The starting design is a 68-residue minibinder set against a single-stranded DNA-binding protein from Rothia.

Target sequence: MGNLADDPVLRYGPDGKAWVSGRIIENKKDRYDPITKTWVKNENKLVLSYKLSGALAEHFAQSAKKGQRWVITGDLVTREFEKDGVRRSMTEIIGTDAAASVMFGTTSFTRASSGHH

Starting binder sequence: GRTVRVELEPYRDARGRRRPNVVVPVPPGERGSLSARDVRRVHRRFLRGEISEAEAARELADRWLASQ

Modelled complex:
């Protein structure tokens, strides 16, 4: 769970399947220091890539904005790829669902039409 | 009138063949979709050389805007 780093960007593969990817940023909880009687801010952040596909991706792209708090559920996977001639690897969540958090705001729901043709 | 900038980017399919992805940078809160049939048809025409990359992008942009 965390805040979206950027607006989602919707993509369609050559088979016409929709997908979206991005990063989600989770701040770690602050700790109470009983000696100073103050809360100590945790400056560490978890940054994790996510990918959503299908109708979920389309609905997410229409619903989500940079900075909003979301829960993404799915499987963690590590994949390899090449960027600028260099082999790299990335661990990401292959999401099967996504939910907006109402901790800091409100939402409204609009039912998707069947046959988004 | 709204506009949208549809792009084609490199992608490998399940067999490792290079096939471009269609990228739609959706403005926040904007609704729209492309049908799988339309995407496949335009993509096929592009790969066959029947239309240019710019023509493919324009057709997909038109269909995206029409879906709103």
């Amino acid at each position: 769970m965390g805040n979206l780093a950027d607006d989602p960007v919707l993509r369609y593969g050559p088979d016409g399947k929709a997908w979206v990817s991005g990063r989600i940023i989770e701040n770690k909880k602050d700790r109470y220091d009983p000696i100073t009687k103050t809360w100590v801010k945790n400056e560490n952040k978890l940054v994790l890539s996510y990918k959503l596909s299908g109708a979920l991706a389309e609905h997410f792209a229409q619903s989500a904005k940079k900075g909003q708090r979301w829960v993404i559920t799915g499987d963690l996977v590590t994949r390899e790829f090449e960027k600028d001639g260099v082999r790299r690897s990335m661990t990401e969540i292959i999401g099967t669902d996504a939910a907006a958090s109402v901790m800091f705001g409100t939402t409204s729901f609009t039912r998707a039409s069947s046959g988004h043709h | 009138g709204r506009t949208v900038r549809v792009e084609l980017e490199p992608y490998r399919d399940a067999r490792g063949r290079r096939r471009p992805n269609v990228v739609v940078p959706v403005p926040p809160g904007e609704r729209g979709s492309l049908s799988a049939r339309d995407v496949r048809r335009v993509h096929r025409r592009f790969l066959r050389g029947e239309i240019s990359e710019a023509e493919a992008a324009r057709e997909l942009a038109d269909r995206w805007l029409a879906s709103q």

The binder's second strand pairs with a target strand, with backbone hydrogen bonds from Val22 to target Tyr12 and from Val24 to target Leu10. The following loop reaches target Gln62 and Lys65, and the first helix covers the target loop from Pro14 to Gly16. Binder Glu9 forms a salt bridge with target Arg11.

All structures and binding outcomes here are computed, and none has been tested by experiment. Each variant is built from, and compared with, the best design so far, called the template. Replacements are always in the binder.

## Variant 1

What do Arg19Tyr, Glu30Leu and Arg31Leu do together?

Prediction: They are predicted to weaken binding sharply, leaving no reliable pose. In the template, Arg19 rests on target Pro14, while loop residues 30 and 31 skim target Gln62. Three charges disappear at once, and no single replacement can be blamed.

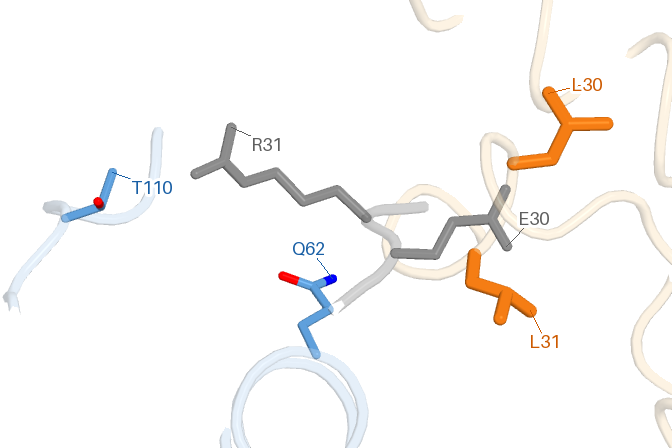
Arg31Leu and Glu30Leu, overlaid on the template's pose near target Gln62 and Thr110, with old side chains gray, new ones orange and target residues blue. Only one of the repeated predictions is pictured each time, with dashes for its possible hydrogen bonds; the text goes by what most predictions agree on, which may be fewer bonds.

## Variant 2

How does the binder fare with Val23Glu, Ser33Leu and Trp64Ser?

Prediction: The set is predicted to diminish binding greatly, and its placement is uncertain. Val23 originally lies against target Arg11, and Trp64, in the second helix, against target Leu10; Ser33 makes only marginal contact. Exchanging a large indole for serine may leave Leu10 uncovered.

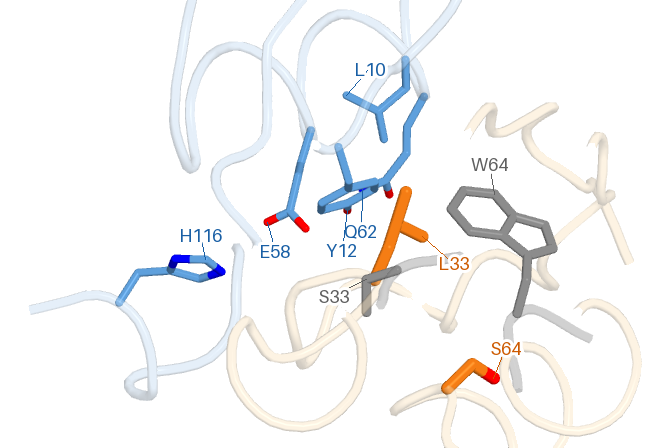
Ser33Leu and Trp64Ser with target Leu10, Tyr12, Glu58, Gln62 and His116.

## Variant 3

What follows from Glu9Asp, Tyr11Leu and Gly32Asn?

Prediction: These are predicted to weaken binding severely, with no dependable complex emerging. The shorter aspartate may struggle to reach target Arg11, and asparagine may distort the loop where the Gly32 backbone hydrogen-bonds to target Gln62. Binder Tyr11 has no stable contact to lose.

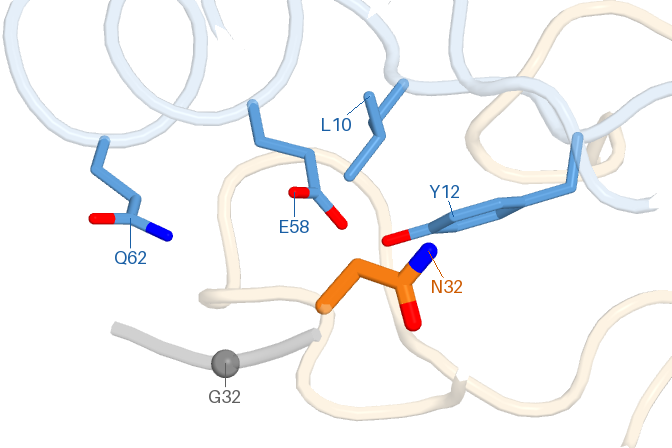
Gly32Asn, overlaid on the template's pose, with target Leu10, Tyr12, Glu58 and Gln62.

## Variant 4

What is the effect of Tyr11Asn, Val22Leu and Gly29Tyr?

Prediction: The combination is predicted to diminish binding steeply and cannot be placed with confidence. Val22 meets target Tyr12 through both backbone and side chain, and leucine may suit that strand position less well. Tyrosine also adds bulk where Gly29 brushes target Gln62 and Lys65.

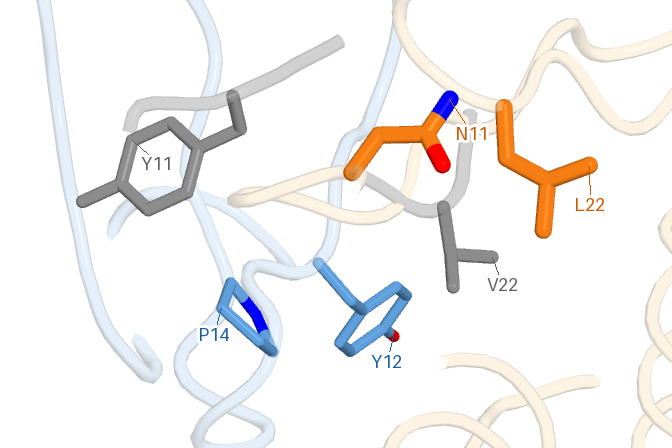
Val22Leu and Tyr11Asn, overlaid on the template's pose, with target Tyr12 and Pro14.

## Variant 5

What does His43Ile do in the first helix?

Prediction: This replacement is predicted to strengthen binding greatly. His43 sits against target Pro14, which isoleucine only grazes. Elsewhere, Val24 gains contact with target Leu10 and Arg31 with target Gln62, while Val23 loses target Arg11 and Pro28 loses target Lys65. The local contact does not explain the gain; perhaps a nonpolar side chain seats the helix better. Ile43 enters the template.

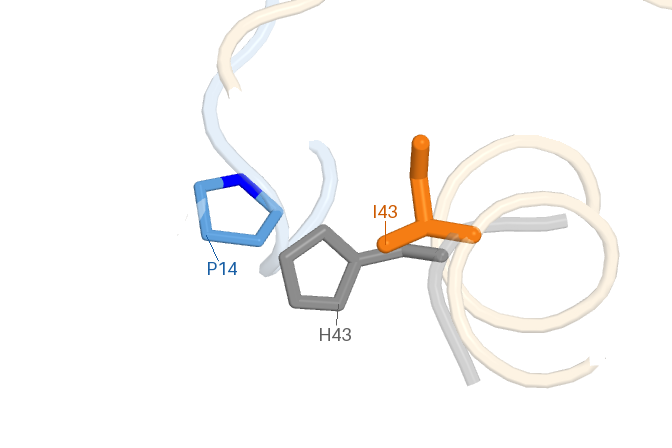
His43Ile beside target Pro14.

## Variant 6

How do Glu9Arg, Arg19Lys and Val39Thr affect the complex?

Prediction: They are predicted to weaken binding drastically, and the pose becomes unreliable. Arginine puts a like charge where Glu9 pairs with target Arg11. Threonine brings a hydroxyl to Val39's contact with target Tyr12 and Gly16, and lysine alters the side chain lying over target Pro14. Any of these could contribute.

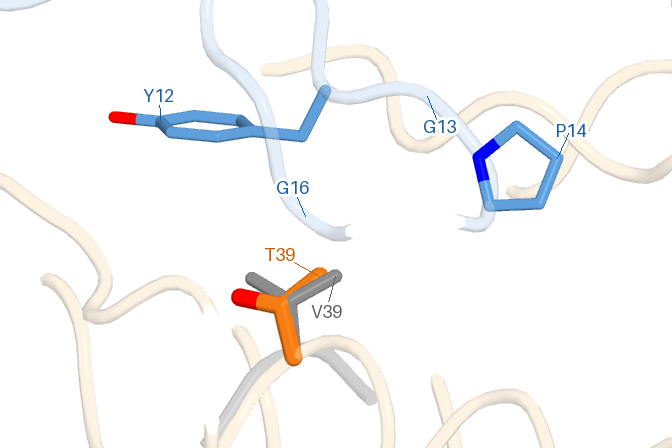
Val39Thr with target Tyr12, Gly13, Pro14 and Gly16.

## Variant 7

What happens with Arg31Tyr, Leu34Met and Ala36Leu?

Prediction: The trio is predicted to diminish binding heavily, with no settled arrangement on the target. All three positions make contact in the template: Arg31 with target Gln62, Leu34 with target Tyr12, and Ala36 with target Gly16. Leucine may be too large for a spot where alanine already reaches the target backbone.

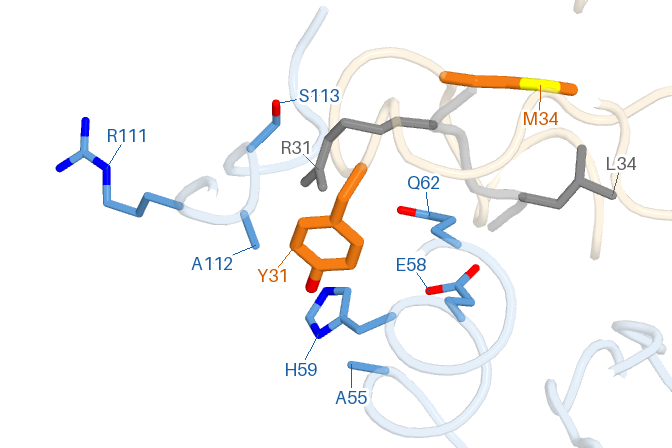
Arg31Tyr and Leu34Met, overlaid on the template's pose, with target Ala55, Glu58, His59, Gln62 and Arg111 to Ser113.

## Variant 8

Where do Val24Phe, Val26Ala and Gln68Trp lead?

Prediction: Binding is predicted to stay about the same. Phe24 keeps valine's backbone bond to target Leu10 and its contacts with Leu10 and Tyr12. Ala26 gives up target Leu10, Ala61 and Gln62, and residue 68 makes no lasting contact in either form. Arg31 also loses target Gln62. New contacts may compensate, including Trp64 against target Leu10 and a Ser33 hydrogen bond to target Glu58. The template is unchanged.

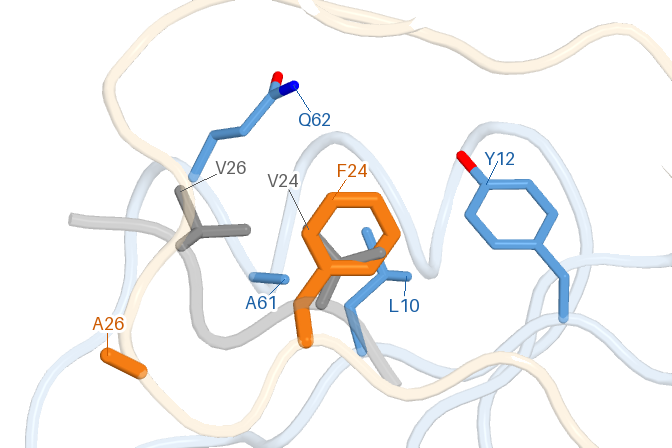
Val24Phe and Val26Ala with target Leu10, Tyr12, Ala61 and Gln62.

## Variant 9

What does Asn21Asp do in the second strand?

Prediction: It is predicted to weaken binding. Both side chains only skirt target Arg11 to Pro14 and Trp19, and aspartate forms no salt bridge with Arg11. Contacts elsewhere even increase, so they do not explain the loss. One possibility is that a charge is costly to shield from water here.

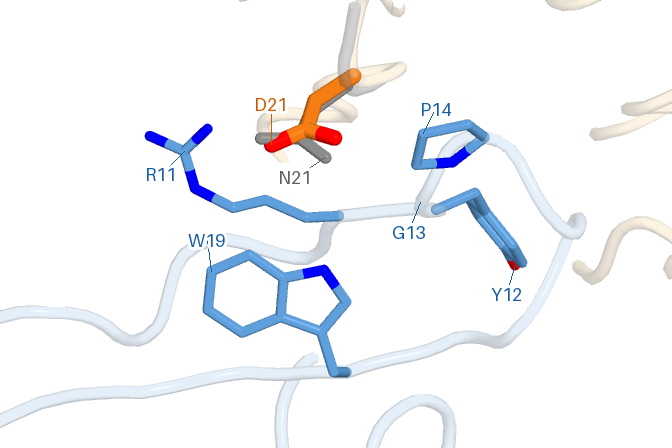
Asn21Asp with target Arg11 to Pro14 and Trp19.

## Variant 10

How does the loop respond to Pro28Tyr, Glu30Asp and Leu34Ile?

Prediction: The changes are predicted to diminish binding markedly, and no trustworthy pose results. In the template, Pro28 and Glu30 lightly touch target Lys65 and Gln62 respectively, while Leu34 lies against target Tyr12. Removing proline's backbone restraint could reshape the loop.

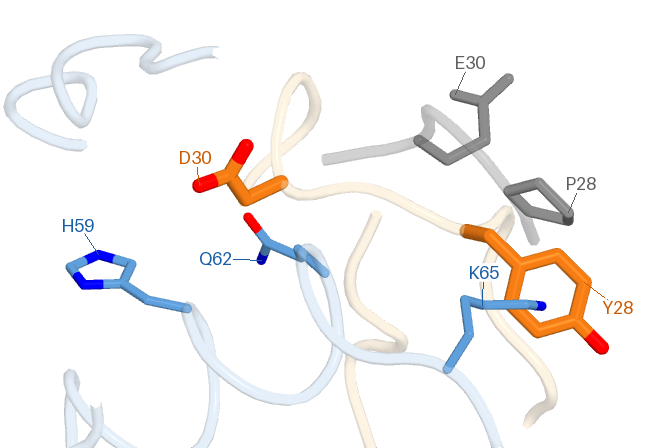
Pro28Tyr and Glu30Asp, overlaid on the template's pose, with target His59, Gln62 and Lys65.

## Variant 11

What comes of Val23Tyr alone?

Prediction: The replacement is predicted to weaken binding. Tyrosine presses against target Val9 and Arg11, which valine only brushes, and Gly29 gains a backbone bond to target Gln62. However, Val24 loses its side-chain contact with target Leu10, and Val26 loses Gln62. The ring may win its own contacts by shifting its neighbours.

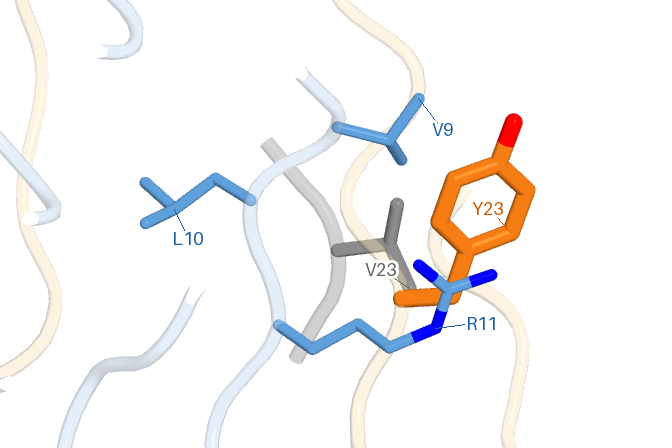
Val23Tyr with target Val9, Leu10 and Arg11.

## Variant 12

What results from Glu9Lys, Glu30Asn and Ser67Asp?

Prediction: They are predicted to diminish binding substantially. Lys9 loses the salt bridge to target Arg11, and Val24 slips off the target's Leu10 side chain. Asn30 remains at the fringe of target Gln62, and Asp67 just reaches target His116. Charge reversal at position 9 is the likeliest cause, though it is not tested alone.

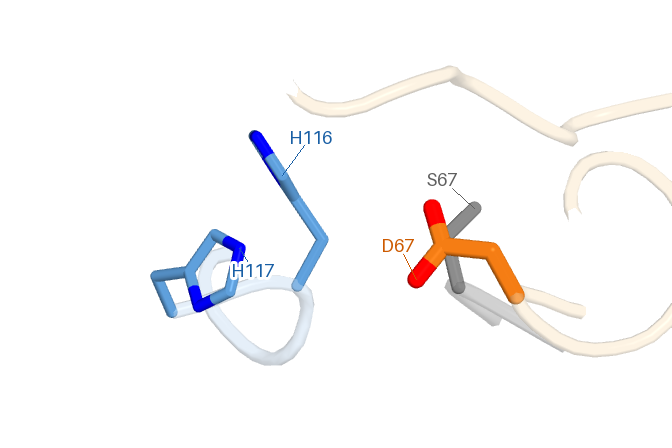
Ser67Asp near target His116 and His117.

## Variant 13

What do Tyr11Phe, Pro20Ala and Arg31Gly bring?

Prediction: Together they are predicted to boost binding. Phe11 settles against target Pro14, a nonpolar contact that tyrosine does not hold. Ala20 stays peripheral, and Gly31 retains only a trace of arginine's contact with target Gln62. Val23 and Trp64 regain target Arg11 and Leu10 respectively, while Val26 loses Gln62. The credit cannot be divided, and all three replacements join the template.

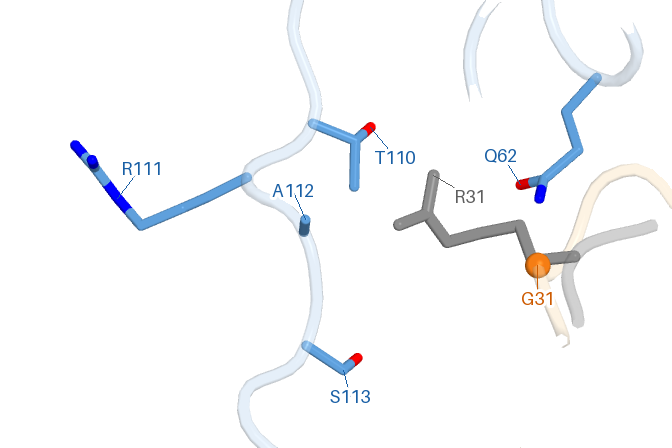
Arg31Gly with target Gln62 and Thr110 to Ser113.

## Variant 14

How do Val23Met, Leu34Tyr and Ala36Asn fare?

Prediction: This group is predicted to weaken binding greatly. Met23 adds target Val9 to its Arg11 contact, and Asn36 still meets target Gly16. Tyr34 stays against target Tyr12 but loses the backbone hydrogen bond that Leu34 makes to it. All three side chains grow, so crowding is a plausible explanation.

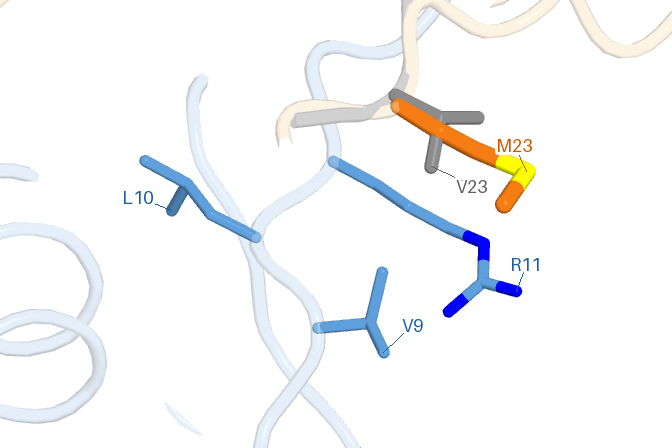
Val23Met with target Val9, Leu10 and Arg11.

## Variant 15

What does Leu34Ile do by itself?

Prediction: It is predicted to leave binding essentially unchanged. Isoleucine preserves both the backbone hydrogen bond and the side-chain contact with target Tyr12. This suggests that the other replacements drive the loss in variant 10, although that template differs. Leu34 stays.

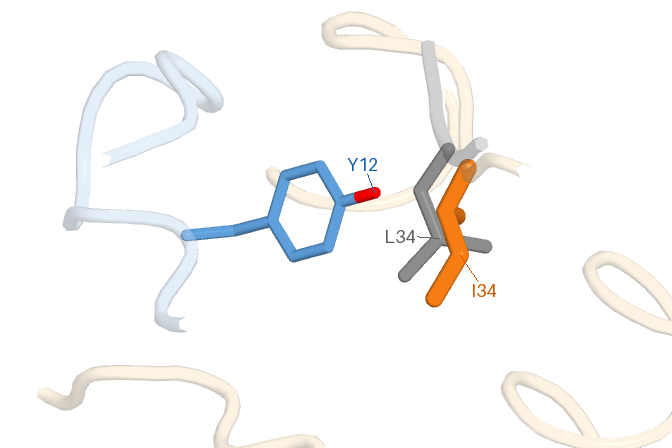
Leu34Ile beside target Tyr12.

## Variant 16

What is the outcome of Val24Ala, Ile43Val and Trp64Phe?

Prediction: These are predicted to diminish binding sharply. Ala24 keeps its backbone bond to target Leu10 but loses the side-chain contact. Phe64 also leaves Leu10 and only grazes target Tyr12, while Val43 withdraws from target Gly13 and Pro14. Strand pairing apparently cannot make up for the lost nonpolar cover.

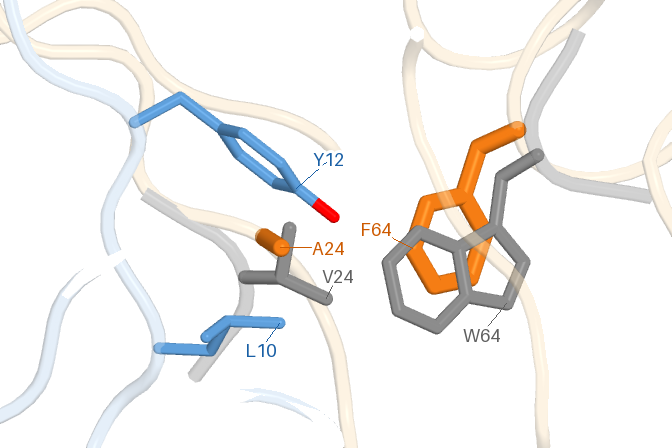
Val24Ala and Trp64Phe with target Leu10 and Tyr12.

## Variant 17

How do Phe11Tyr, Asn21His and Ile43Val change matters?

Prediction: The variant is predicted to weaken binding. His21 makes fuller contact with target Arg11 and Trp19 than asparagine does, but Tyr11 loosens its hold on target Pro14, and Val43 loses isoleucine's faint contact with Gly13 and Pro14. The contacts do not reveal which replacement is responsible.

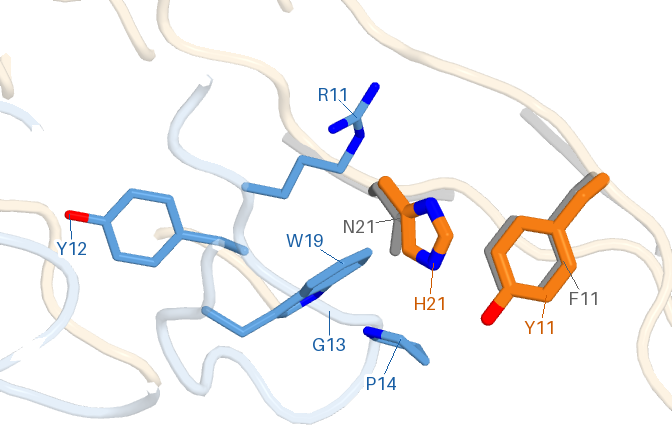
Asn21His and Phe11Tyr with target Arg11 to Pro14 and Trp19.

## Variant 18

What do Phe11Tyr, Val26Asp and Ala36Gly do together?

Prediction: They are predicted to strengthen binding. Val26 has no persistent contact in this template, whereas Asp26 forms a salt bridge with target Lys65. Tyr11 and Gly36 ease away from target Pro14 and Gly16 respectively. The new charge pair is the most plausible source of the gain, though it is not isolated. Since Tyr11 returns here too, it is unlikely to explain variant 17 alone. All three replacements are kept.

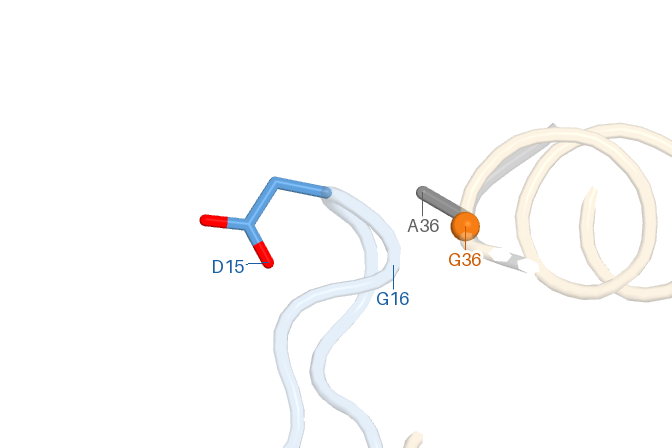
Ala36Gly beside target Asp15 and Gly16.

## What the predictions favor

Variant 18 is the best design overall, with a confidently modelled interface and much stronger predicted binding than the start. It carries Pro20Ala, Val26Asp, Arg31Gly, Ala36Gly and His43Ile, with position 11 back to tyrosine.

Final binder sequence: GRTVRVELEPYRDARGRRRANVVVPDPPGEGGSLSGRDVRRVIRRFLRGEISEAEAARELADRWLASQ

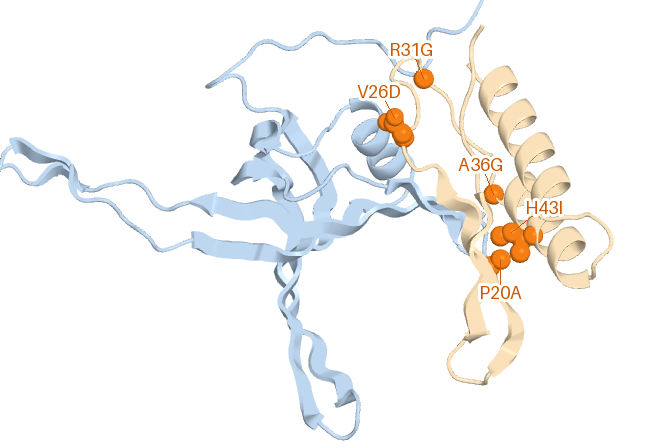
The whole final complex, with the target pale blue, the binder pale orange and side chains that differ from the start as orange spheres.

The predictions favor a binder strand paired with target Leu10 and Tyr12 through Val22 and Val24, with nonpolar side chains covering both target residues. Val22, Val24, Leu34, Val39 and Trp64 supply that cover. Isoleucine serves equally at 34, and phenylalanine appears tolerated at 24.

Around this centre, they favor acidic side chains at 9 and 26, facing target Arg11 and Lys65. Glycines at 31 and 32 offer backbone hydrogen bonds to target Gln62, with Pro27 against target Ala61 and Gln62. At the other end, Arg19 rests on target Pro14 and Arg40 hydrogen-bonds to the backbone of target Asp15. Isoleucine is preferred to histidine at 43, the clearest single gain.

Single replacements argue against aspartate at 21 and tyrosine at 23. Combined replacements suggest, less firmly, avoiding a positive charge at 9, smaller side chains at 24, 43 and 64, an aromatic ring at 34, and added bulk at 32 or 36.